Mutating a nanobody against a DUF1971 domain-containing protein

The target was a DUF1971 domain-containing protein from an uncultured Roseobacter species.

Target sequence: MPEGLQKYRETPPFTADDVPPSLLRDHATKEGVWACVCVTDGRISLHIVDDDVEQMHELSSGEKYLVAPMLRHRVALSEDAVFHIEFLQKALESDDDPHD

Starting nanobody, numbered sequentially along the chain: QVQLQESGGGLVQPGGSLRLSCIASGRTPSTYLLGWFRQVPGKERTFVSGIELKDDTTYYVNSVKGRFTISRDRAKNTVYLQMNSLKPEDTAVYYCAAEISFGAADYWGQGTQVTVSS

In silico complex, binder last:
Amino acid sequence: MPEGLQKYRETPPFTADDVPPSLLRDHATKEGVWACVCVTDGRISLHIVDDDVEQMHELSSGEKYLVAPMLRHRVALSEDAVFHIEFLQKALESDDDPHD
Amino acid sequence: QVQLQESGGGLVQPGGSLRLSCIASGRTPSTYLLGWFRQVPGKERTFVSGIELKDDTTYYVNSVKGRFTISRDRAKNTVYLQMNSLKPEDTAVYYCAAEISFGAADYWGQGTQVTVSS
């Protein structure tokens, strides 16, 4: 449960047939943007690249992974993978000190 | 390439309304989302509202839900942001953005200032 993060966009489901090509290559979100990879069927290999060190996390149905802003990553899909992406940002003073 | 031109900013009192427009010109068959970000000095641009061009699904950050409405005119390639019940916290430069590569805001307008002050 990320603290202070607010989901602002959720994509429709993607499959191997319609996954945006940019997700299959090393990419990153911009500053201030978190991306949650949410798997609903099949499996996804999430490859995280940090300082030329690559780590892999396998995500199965019902699993989610929150990718930090600017962190390079890519996904690889099983044939039956179904997943969607949620985009989040820190709330802009939405819980600003209520003038206490 | 896509070119974006914003208009409609200005100075309003709290509780007032403004309507921002963004005209998208140029050719791109792959635009995923058109929308609005805003920037307060000293902070990063943050998402405000967007519309998926495939199915017109709309998104809003929580702080503007119920007050702002995004819409588009497909014939004019124009996106509108109707901003009602404006608060001083809405003061920012508002940027129109186009998402050509999924997950990135690839193209930006020059921004339009919205100032809400008593």
């Amino acid at each position: 449960m990320p603290e202070g993060l607010q989901k602002y966009r959720e994509t429709p489901p993607f499959t191997a047939d319609d996954v945006p090509p940019s997700l299959l290559r090393d990419h990153a979100t911009k500053e201030g943007v978190w991306a949650c990879v949410c798997v609903t069927d099949g499996r996804i290999s999430l490859h995280i690249v940090d300082d030329d060190v690559e780590q892999m996390h396998e995500l199965s149905s019902g699993e989610k992974y929150l990718v930090a802003p600017m962190l390079r990553h890519r996904v690889a899909l099983s044939e039956d993978a179904v997943f969607h992406i949620e985009f989040l940002q820190k709330a802009l003073e939405s819980d600003d000190d209520p003038h206490d | 390439q896509v070119q974006l031109q914003e208009s409609g900013g200005g100075l309003v009192q709290p509780g007032g309304s403004l309507r921002l427009s963004c005209i998208a010109s140029g050719r791109t068959p792959s635009t995923y989302l058109l929308g609005w970000f805003r920037q307060v000095p000293g902070k990063e641009r943050t998402f405000v509202s967007g519309i998926e061009l495939k199915d017109d699904t709309t998104y809003y950050v929580n702080s503007v839900k119920g007050r702002f409405t995004i819409s588009r005119d497909r014939a004019k390639n124009t996106v509108y942001l109707q901003m009602n019940s404006l608060k001083p916290e809405d003061t920012a430069v508002y940027y129109c953005a186009a998402e050509i590569s999924f997950g990135a805001a690839d193209y930006w307008g020059q921004g339009t200032q919205v100032t809400v002050s008593s």

All structures and binding changes described here were predicted by computer, and none was measured in the lab.

The first mutant was L33T+I100E. The nanobody's L33, in CDR1, lay against R9 of the target, while I100, in CDR3, had no lasting contact. The pair was predicted to diminish binding, so the starting design remained the incumbent, the best so far. No reliable complex emerged. Threonine may have offered R9 too little nonpolar surface, but the new charge at position 100 could also have been responsible.

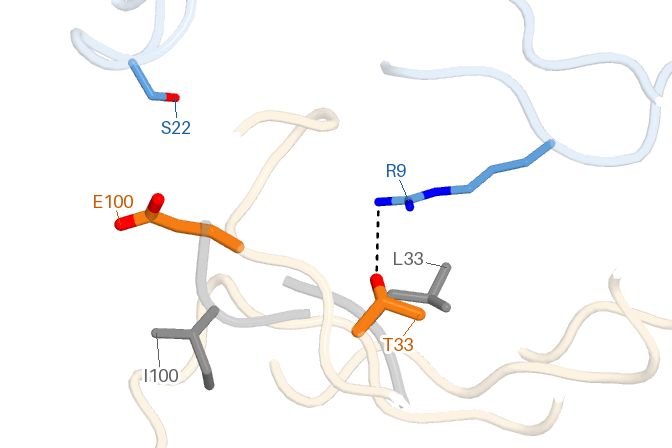
L33T+I100E near target R9 and S22, with old side chains in gray, new ones in orange and target residues in blue. Here and below, any dashes link polar atoms that lie close in one sampled model; the text goes by what most predictions agree on, which may be fewer bonds.

In Y32D+E99D, the CDR1 tyrosine had only grazed the target's R9 and P20, whereas E99 of CDR3 had formed a salt bridge with R9. Binding was predicted to diminish, and the mutant was dropped. Its placement on the target was uncertain. Aspartate keeps glutamate's charge but is one carbon shorter, so it may have fallen short of R9, though the lost aromatic ring might also have mattered.

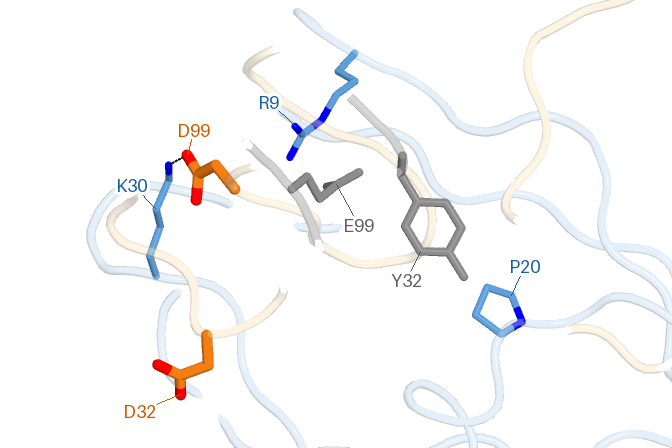
Y32D+E99D with target R9, P20 and K30.

I100T+S101T+F102P rewrote the middle of CDR3. Neither I100 nor S101 had a consistent partner, but F102 sat in a largely hydrophobic patch made of the target's T11, F14, P20, L23, I85 and F87. This mutant was predicted to boost binding and became the incumbent. P102 kept only P20, L23 and F87. However, T101 hydrogen-bonded to the target's S22 and rested against S22 and H27, while T100 brushed S22. Elsewhere, the nanobody's G103 gained a backbone-to-backbone hydrogen bond with target K30 and its K54 a salt bridge with target D18, although its N62 left target Q6. Proline may have stiffened the loop in a useful shape, but no single mutation could be given the credit.

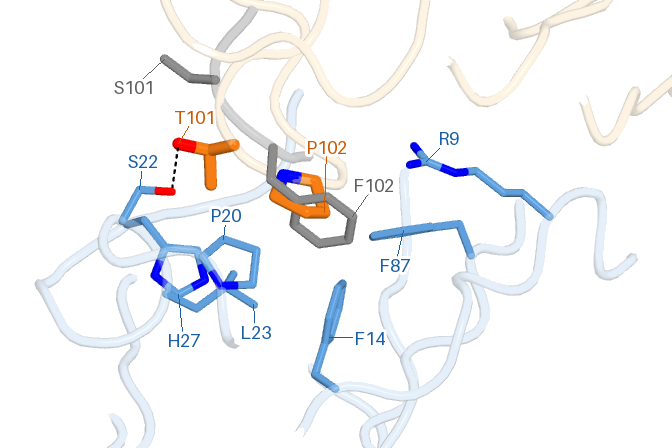
S101T and F102P with target R9, F14, P20, S22, L23, H27 and F87.

E99L+P102S replaced both the glutamate paired with target R9 and the proline lying on P20, L23 and F87. It was predicted to diminish binding sharply and was set aside. The model found no dependable arrangement for it. Leucine cannot form a salt bridge, and serine is more polar and flexible than proline, so either mutation could have loosened CDR3.

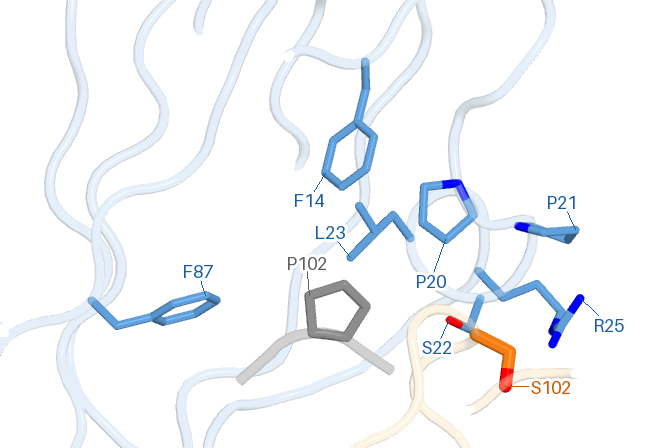
P102S, overlaid on the incumbent's pose, with target F14, P20, L23, F87 and neighbours.

Next came T101Y+A104S, also in CDR3. T101 had engaged the target's S22 and H27, and A104 had lightly touched A28 and K30. Predicted binding was essentially unchanged, and the incumbent stayed. Y101 still lay against S22 and H27 but hydrogen-bonded to the backbone of A28 in place of S22, and S104 made a backbone hydrogen bond to K30. Meanwhile, the K54 salt bridge disappeared, Y59 left target Y8, and P102 left target L23. Gains and losses apparently balanced.

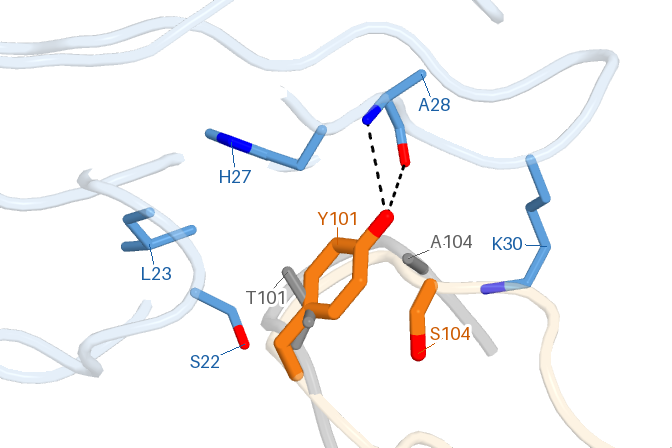
T101Y+A104S with target S22, L23, H27, A28 and K30.

T57S removed one methyl group from a CDR2 residue that had no stable contact with the target. It was predicted to boost binding greatly, making this mutant the incumbent. S57 had no stable contact either. Instead, the nanobody's K54 gained a hydrogen bond to the backbone of target P13, D55 settled against target P12, and A104 against target K30. Removing threonine's branch may have let CDR2 sit differently, but nothing at position 57 itself explained so large an effect.

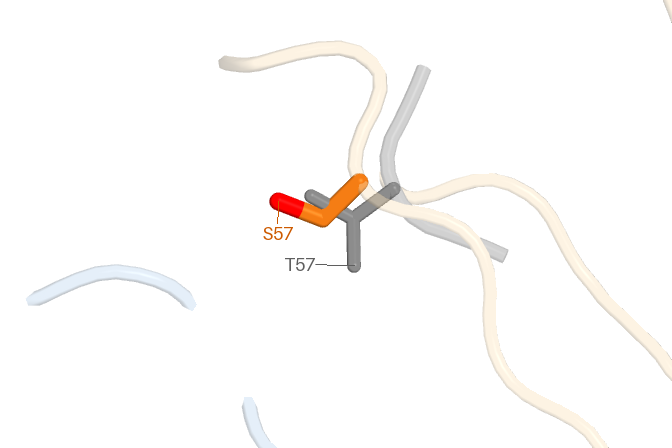
T57S, with no target residue close enough to be drawn.

L33E put an acid in place of the CDR1 leucine that lay against target R9. A steep fall in binding was predicted, and the mutation was discarded. E33 did form a salt bridge with R9, and the nanobody's F37, E99 and A105 gained contacts with target K30. Yet E52 and K54 lost their hold on target P12, and K54 its bond to P13. With E52 and E99 already serving R9, another acid probably crowded like charges together while removing useful hydrophobic surface.

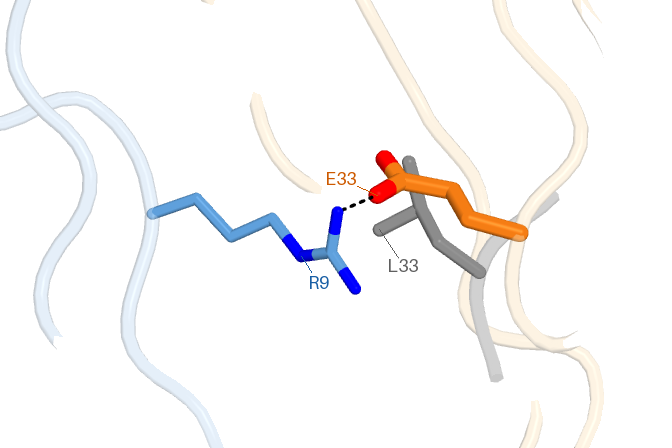
L33E with target R9.

T58P altered another CDR2 residue with no regular partner on the target. The prediction left binding about where it had been, so the incumbent was retained. P58 made no lasting contact either, and the backbone there seemed able to accommodate a proline.

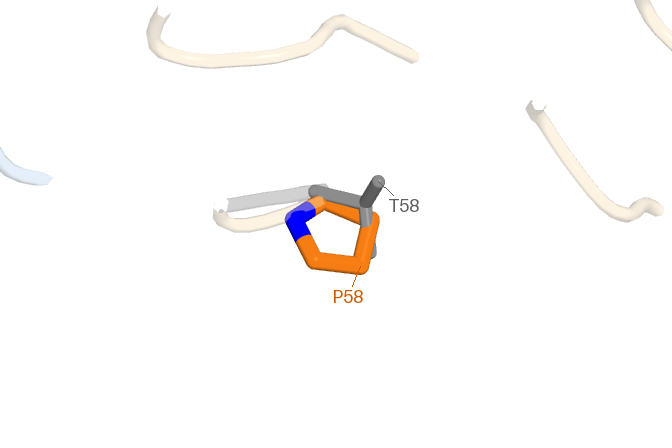
T58P, with no target residue near enough to be shown.

A104P introduced proline into CDR3, where alanine had rested against target K30. This was predicted to diminish binding severely, and it was not kept. No credible complex was obtained. Serine had been tolerated here alongside T101Y, which suggested a problem particular to proline. It restricts the backbone and lacks an amide hydrogen, and it may have distorted the stretch where neighbouring G103 bonded to K30.

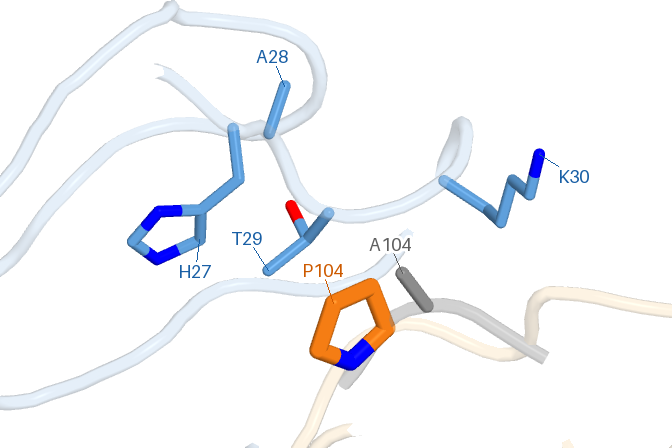
A104P with target H27, A28, T29 and K30.

L33R returned to the leucine beside target R9, this time with a positive charge. Predicted binding diminished drastically, leaving the incumbent in place. The mutant could not be positioned with any certainty. Repulsion between the arginines was plausible, but since glutamate had also fared poorly, the simpler inference was that this position favored a nonpolar side chain.

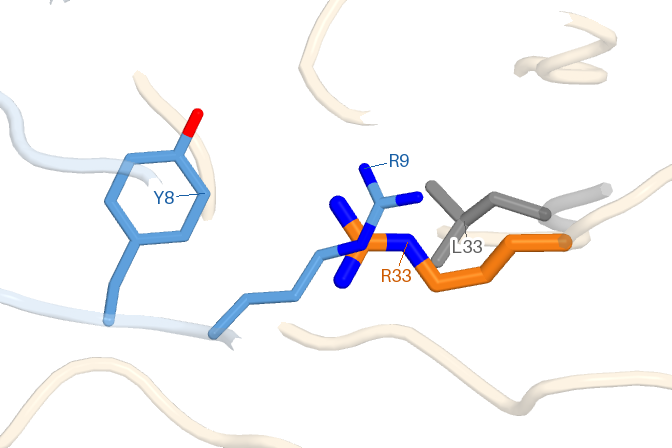
L33R, overlaid on the incumbent's pose, with target Y8 and R9.

E52Q+E99Q converted the glutamates salt-bridged to target R9 into amides. E52, in CDR2, had also touched the target's T11 and P12. The mutant was predicted to diminish binding heavily and was rejected. It yielded no trustworthy pose. Because glutamine keeps nearly the same size and shape, the result pointed to the negative charge around R9, without showing which glutamate mattered more.

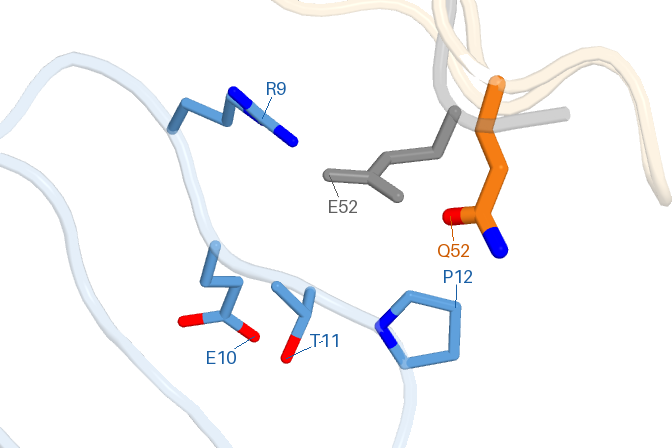
E52Q, overlaid on the incumbent's pose, with target R9, E10, T11 and P12.

L33G+P102F removed the side chain next to target R9 and restored phenylalanine where proline had touched P20, L23 and F87. Binding was predicted to diminish markedly, so neither mutation was carried forward. F102 regained its whole original patch, but G33 held nothing and the nanobody shifted. Its Y59 gained a hydrogen bond to R9, while framework E44 moved away from target E31 and F47 lost its backbone bond to target Q89. The gap left by leucine, the bulk of phenylalanine, or both may have unsettled the fit.

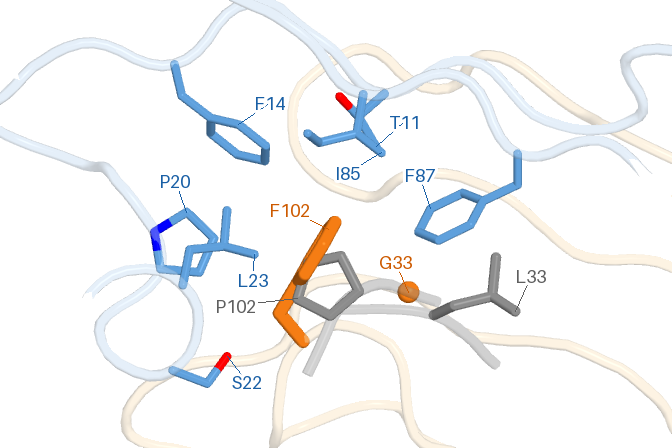
L33G+P102F with target T11, F14, P20, S22, L23, I85 and F87.

D55I+T58P combined two CDR2 mutations, at an aspartate lying against target P12 and a threonine without a partner. Together they were predicted to boost binding, and the mutant took over as incumbent. I55 stayed on P12, and P58 remained out of contact. The nanobody's F37 and A105 now met target K30, and its R45 made a backbone hydrogen bond to that lysine, although K54 let go of P12, P13 and D18. Since T58P alone had been neutral, D55I probably drove the gain, perhaps helped by the proline. A hydrocarbon side chain should suit the nonpolar ring of P12 better than a carboxylate.

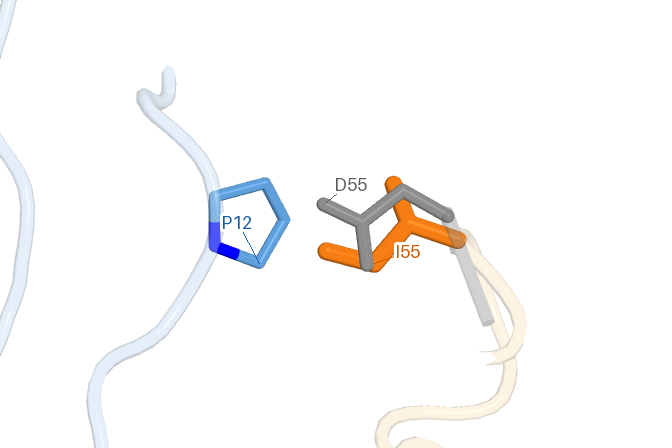
D55I with target P12.

Y32R+Y59R+A105S touched all three CDRs. Y32 had leaned on target P20, and A105 on target K30. Y59 had lain along the target's R9 and E10 and hydrogen-bonded to the E10 backbone. The combination was predicted to diminish binding substantially and was abandoned. R32 still reached P20, and R59 kept the R9 contact and the backbone bond while adding a salt bridge to E10. S105 only skimmed K30. Extra positive charge near R9 and the loss of aromatic surface may have outweighed the new bridge, though the mutations could not be separated.

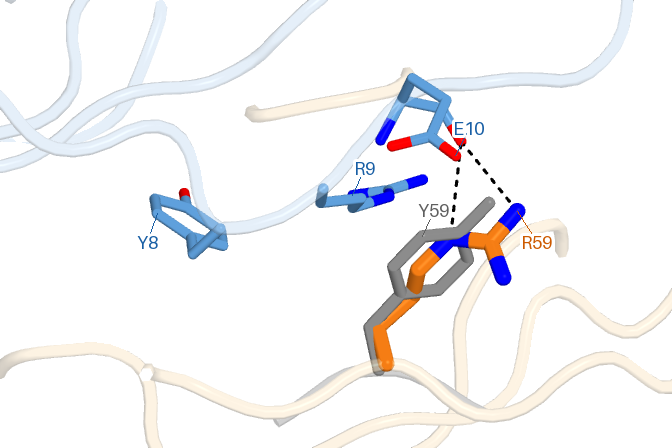
Y59R with target Y8, R9 and E10.

L33D+E52D placed aspartates at the leucine touching target R9 and at a glutamate salt-bridged to it. The prediction was for greatly diminished binding, and the incumbent held. D33 took up a salt bridge with R9, while D52 lost its own and lay against target P12. Y59 switched its hydrogen bond from the E10 backbone to R9, and both R45 and G103 lost their backbone bonds to target K30. As with L33E, an acid at position 33 seemed a poor substitute for leucine, and the shorter acid at 52 may have added to the cost.

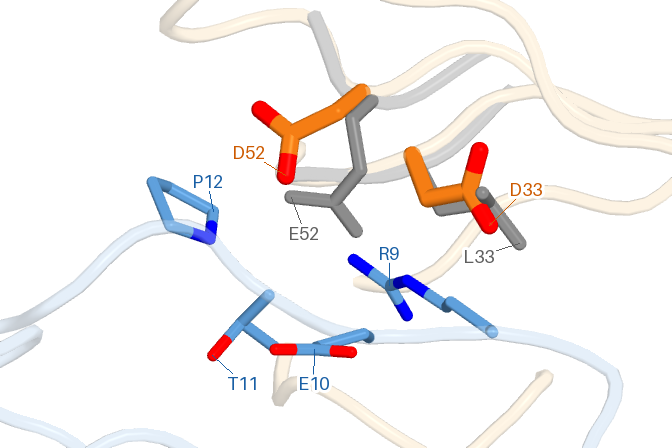
L33D+E52D with target R9, E10, T11 and P12.

E52L+P102I+G103V put aliphatic side chains at the glutamate bridging to target R9, the proline on P20, L23 and F87, and the glycine bonded to the K30 backbone. It was predicted to diminish binding by a wide margin and went no further. No convincing complex was found. The lost charge, the lost proline and a branched residue in place of glycine were all possible causes.

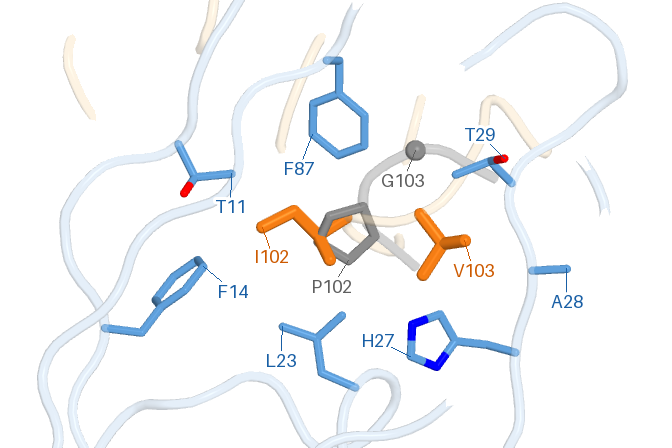
P102I and G103V with target T11, F14, L23, H27, A28, T29 and F87.

In T101I+P102L, the threonine had hydrogen-bonded to target S22 and touched H27, and the proline had covered P20, L23 and F87. Predicted binding diminished steeply, and the pair was not adopted. I101 scarcely reached S22, while L102 traded P20 for T11 and F14. The nanobody's F37, R45 and A105 all lost target K30, although A104 gained it and N62 made a backbone bond to target Q6. Removing both the hydroxyl and the rigid ring may have reseated the loop at the expense of the K30 contacts.

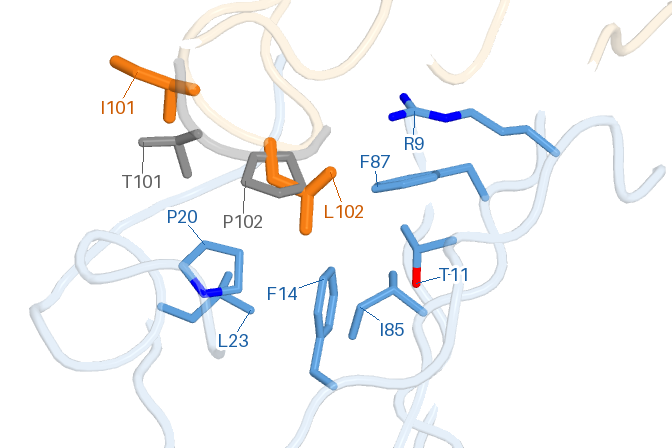
T101I+P102L with target R9, T11, F14, P20, L23, I85 and F87.

T101L+P102F replaced the same threonine, at target S22 and H27, and the same proline, at the hydrophobic patch. It too was predicted to diminish binding strongly, and the incumbent stood. Its pose was too uncertain to interpret. Phenylalanine had fitted here in the starting design, so bulk alone was an unlikely explanation. The loop may have depended on proline together with a hydrogen-bonding neighbour.

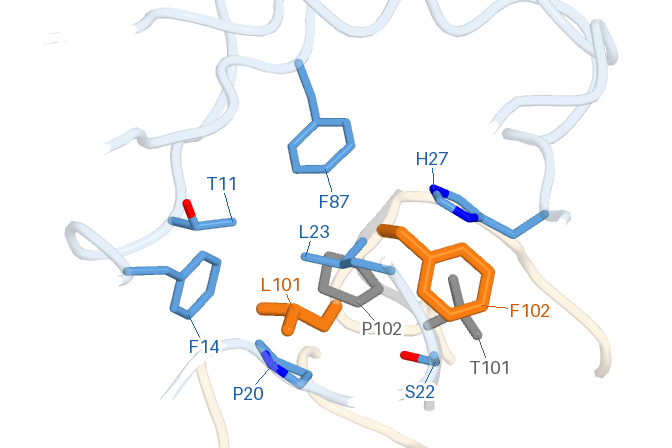
T101L+P102F with target T11, F14, P20, S22, L23, H27 and F87.

The best design overall therefore carried D55I+T57S+T58P+I100T+S101T+F102P. It was predicted to bind far better than the starting nanobody, with a confidently modelled interface.

Final sequence: QVQLQESGGGLVQPGGSLRLSCIASGRTPSTYLLGWFRQVPGKERTFVSGIELKIDSPYYVNSVKGRFTISRDRAKNTVYLQMNSLKPEDTAVYYCAAETTPGAADYWGQGTQVTVSS

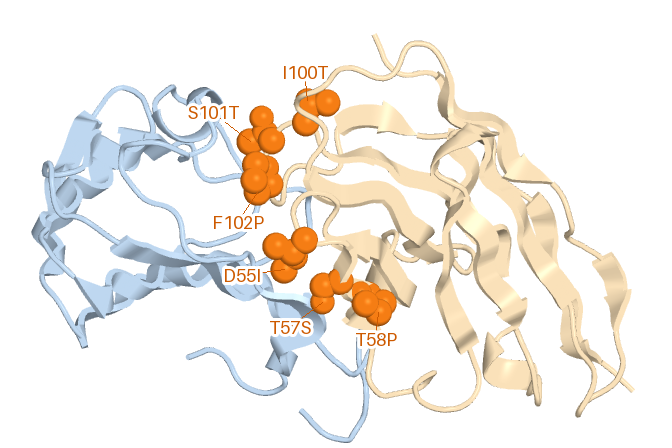
The whole final complex, with the target in pale blue, the nanobody in pale orange and side chains that differ from the start as orange spheres.

At the target's R9, the predictions favored full-length glutamates at nanobody positions 52 and 99, leucine at 33, and tyrosine at 59, which also bonded to the E10 backbone. At the target's K30, they favored keeping F37, A105 and W108 against the lysine, with backbone hydrogen bonds from R45 and G103. Framework F47, on target Y8 and Q89, also supported the interface but was never varied.

Between those sites, the favored CDR3 had a hydrogen-bonding side chain at 101, facing target S22 and H27, and a compact proline at 102 on P20, L23 and F87, although neither position was changed alone. In CDR2, the predictions favored a nonpolar residue at 55 against target P12, and serine over threonine at 57, despite its lack of direct contact.

They disfavored a charge of either sign at 33 and proline at 104. Every mutant that shrank L33, shortened or neutralized the glutamates around R9, or replaced P102 was also predicted to bind worse, though always in combination with other mutations. Neither a new salt bridge nor wider coverage of the hydrophobic patch was enough on its own to raise predicted binding.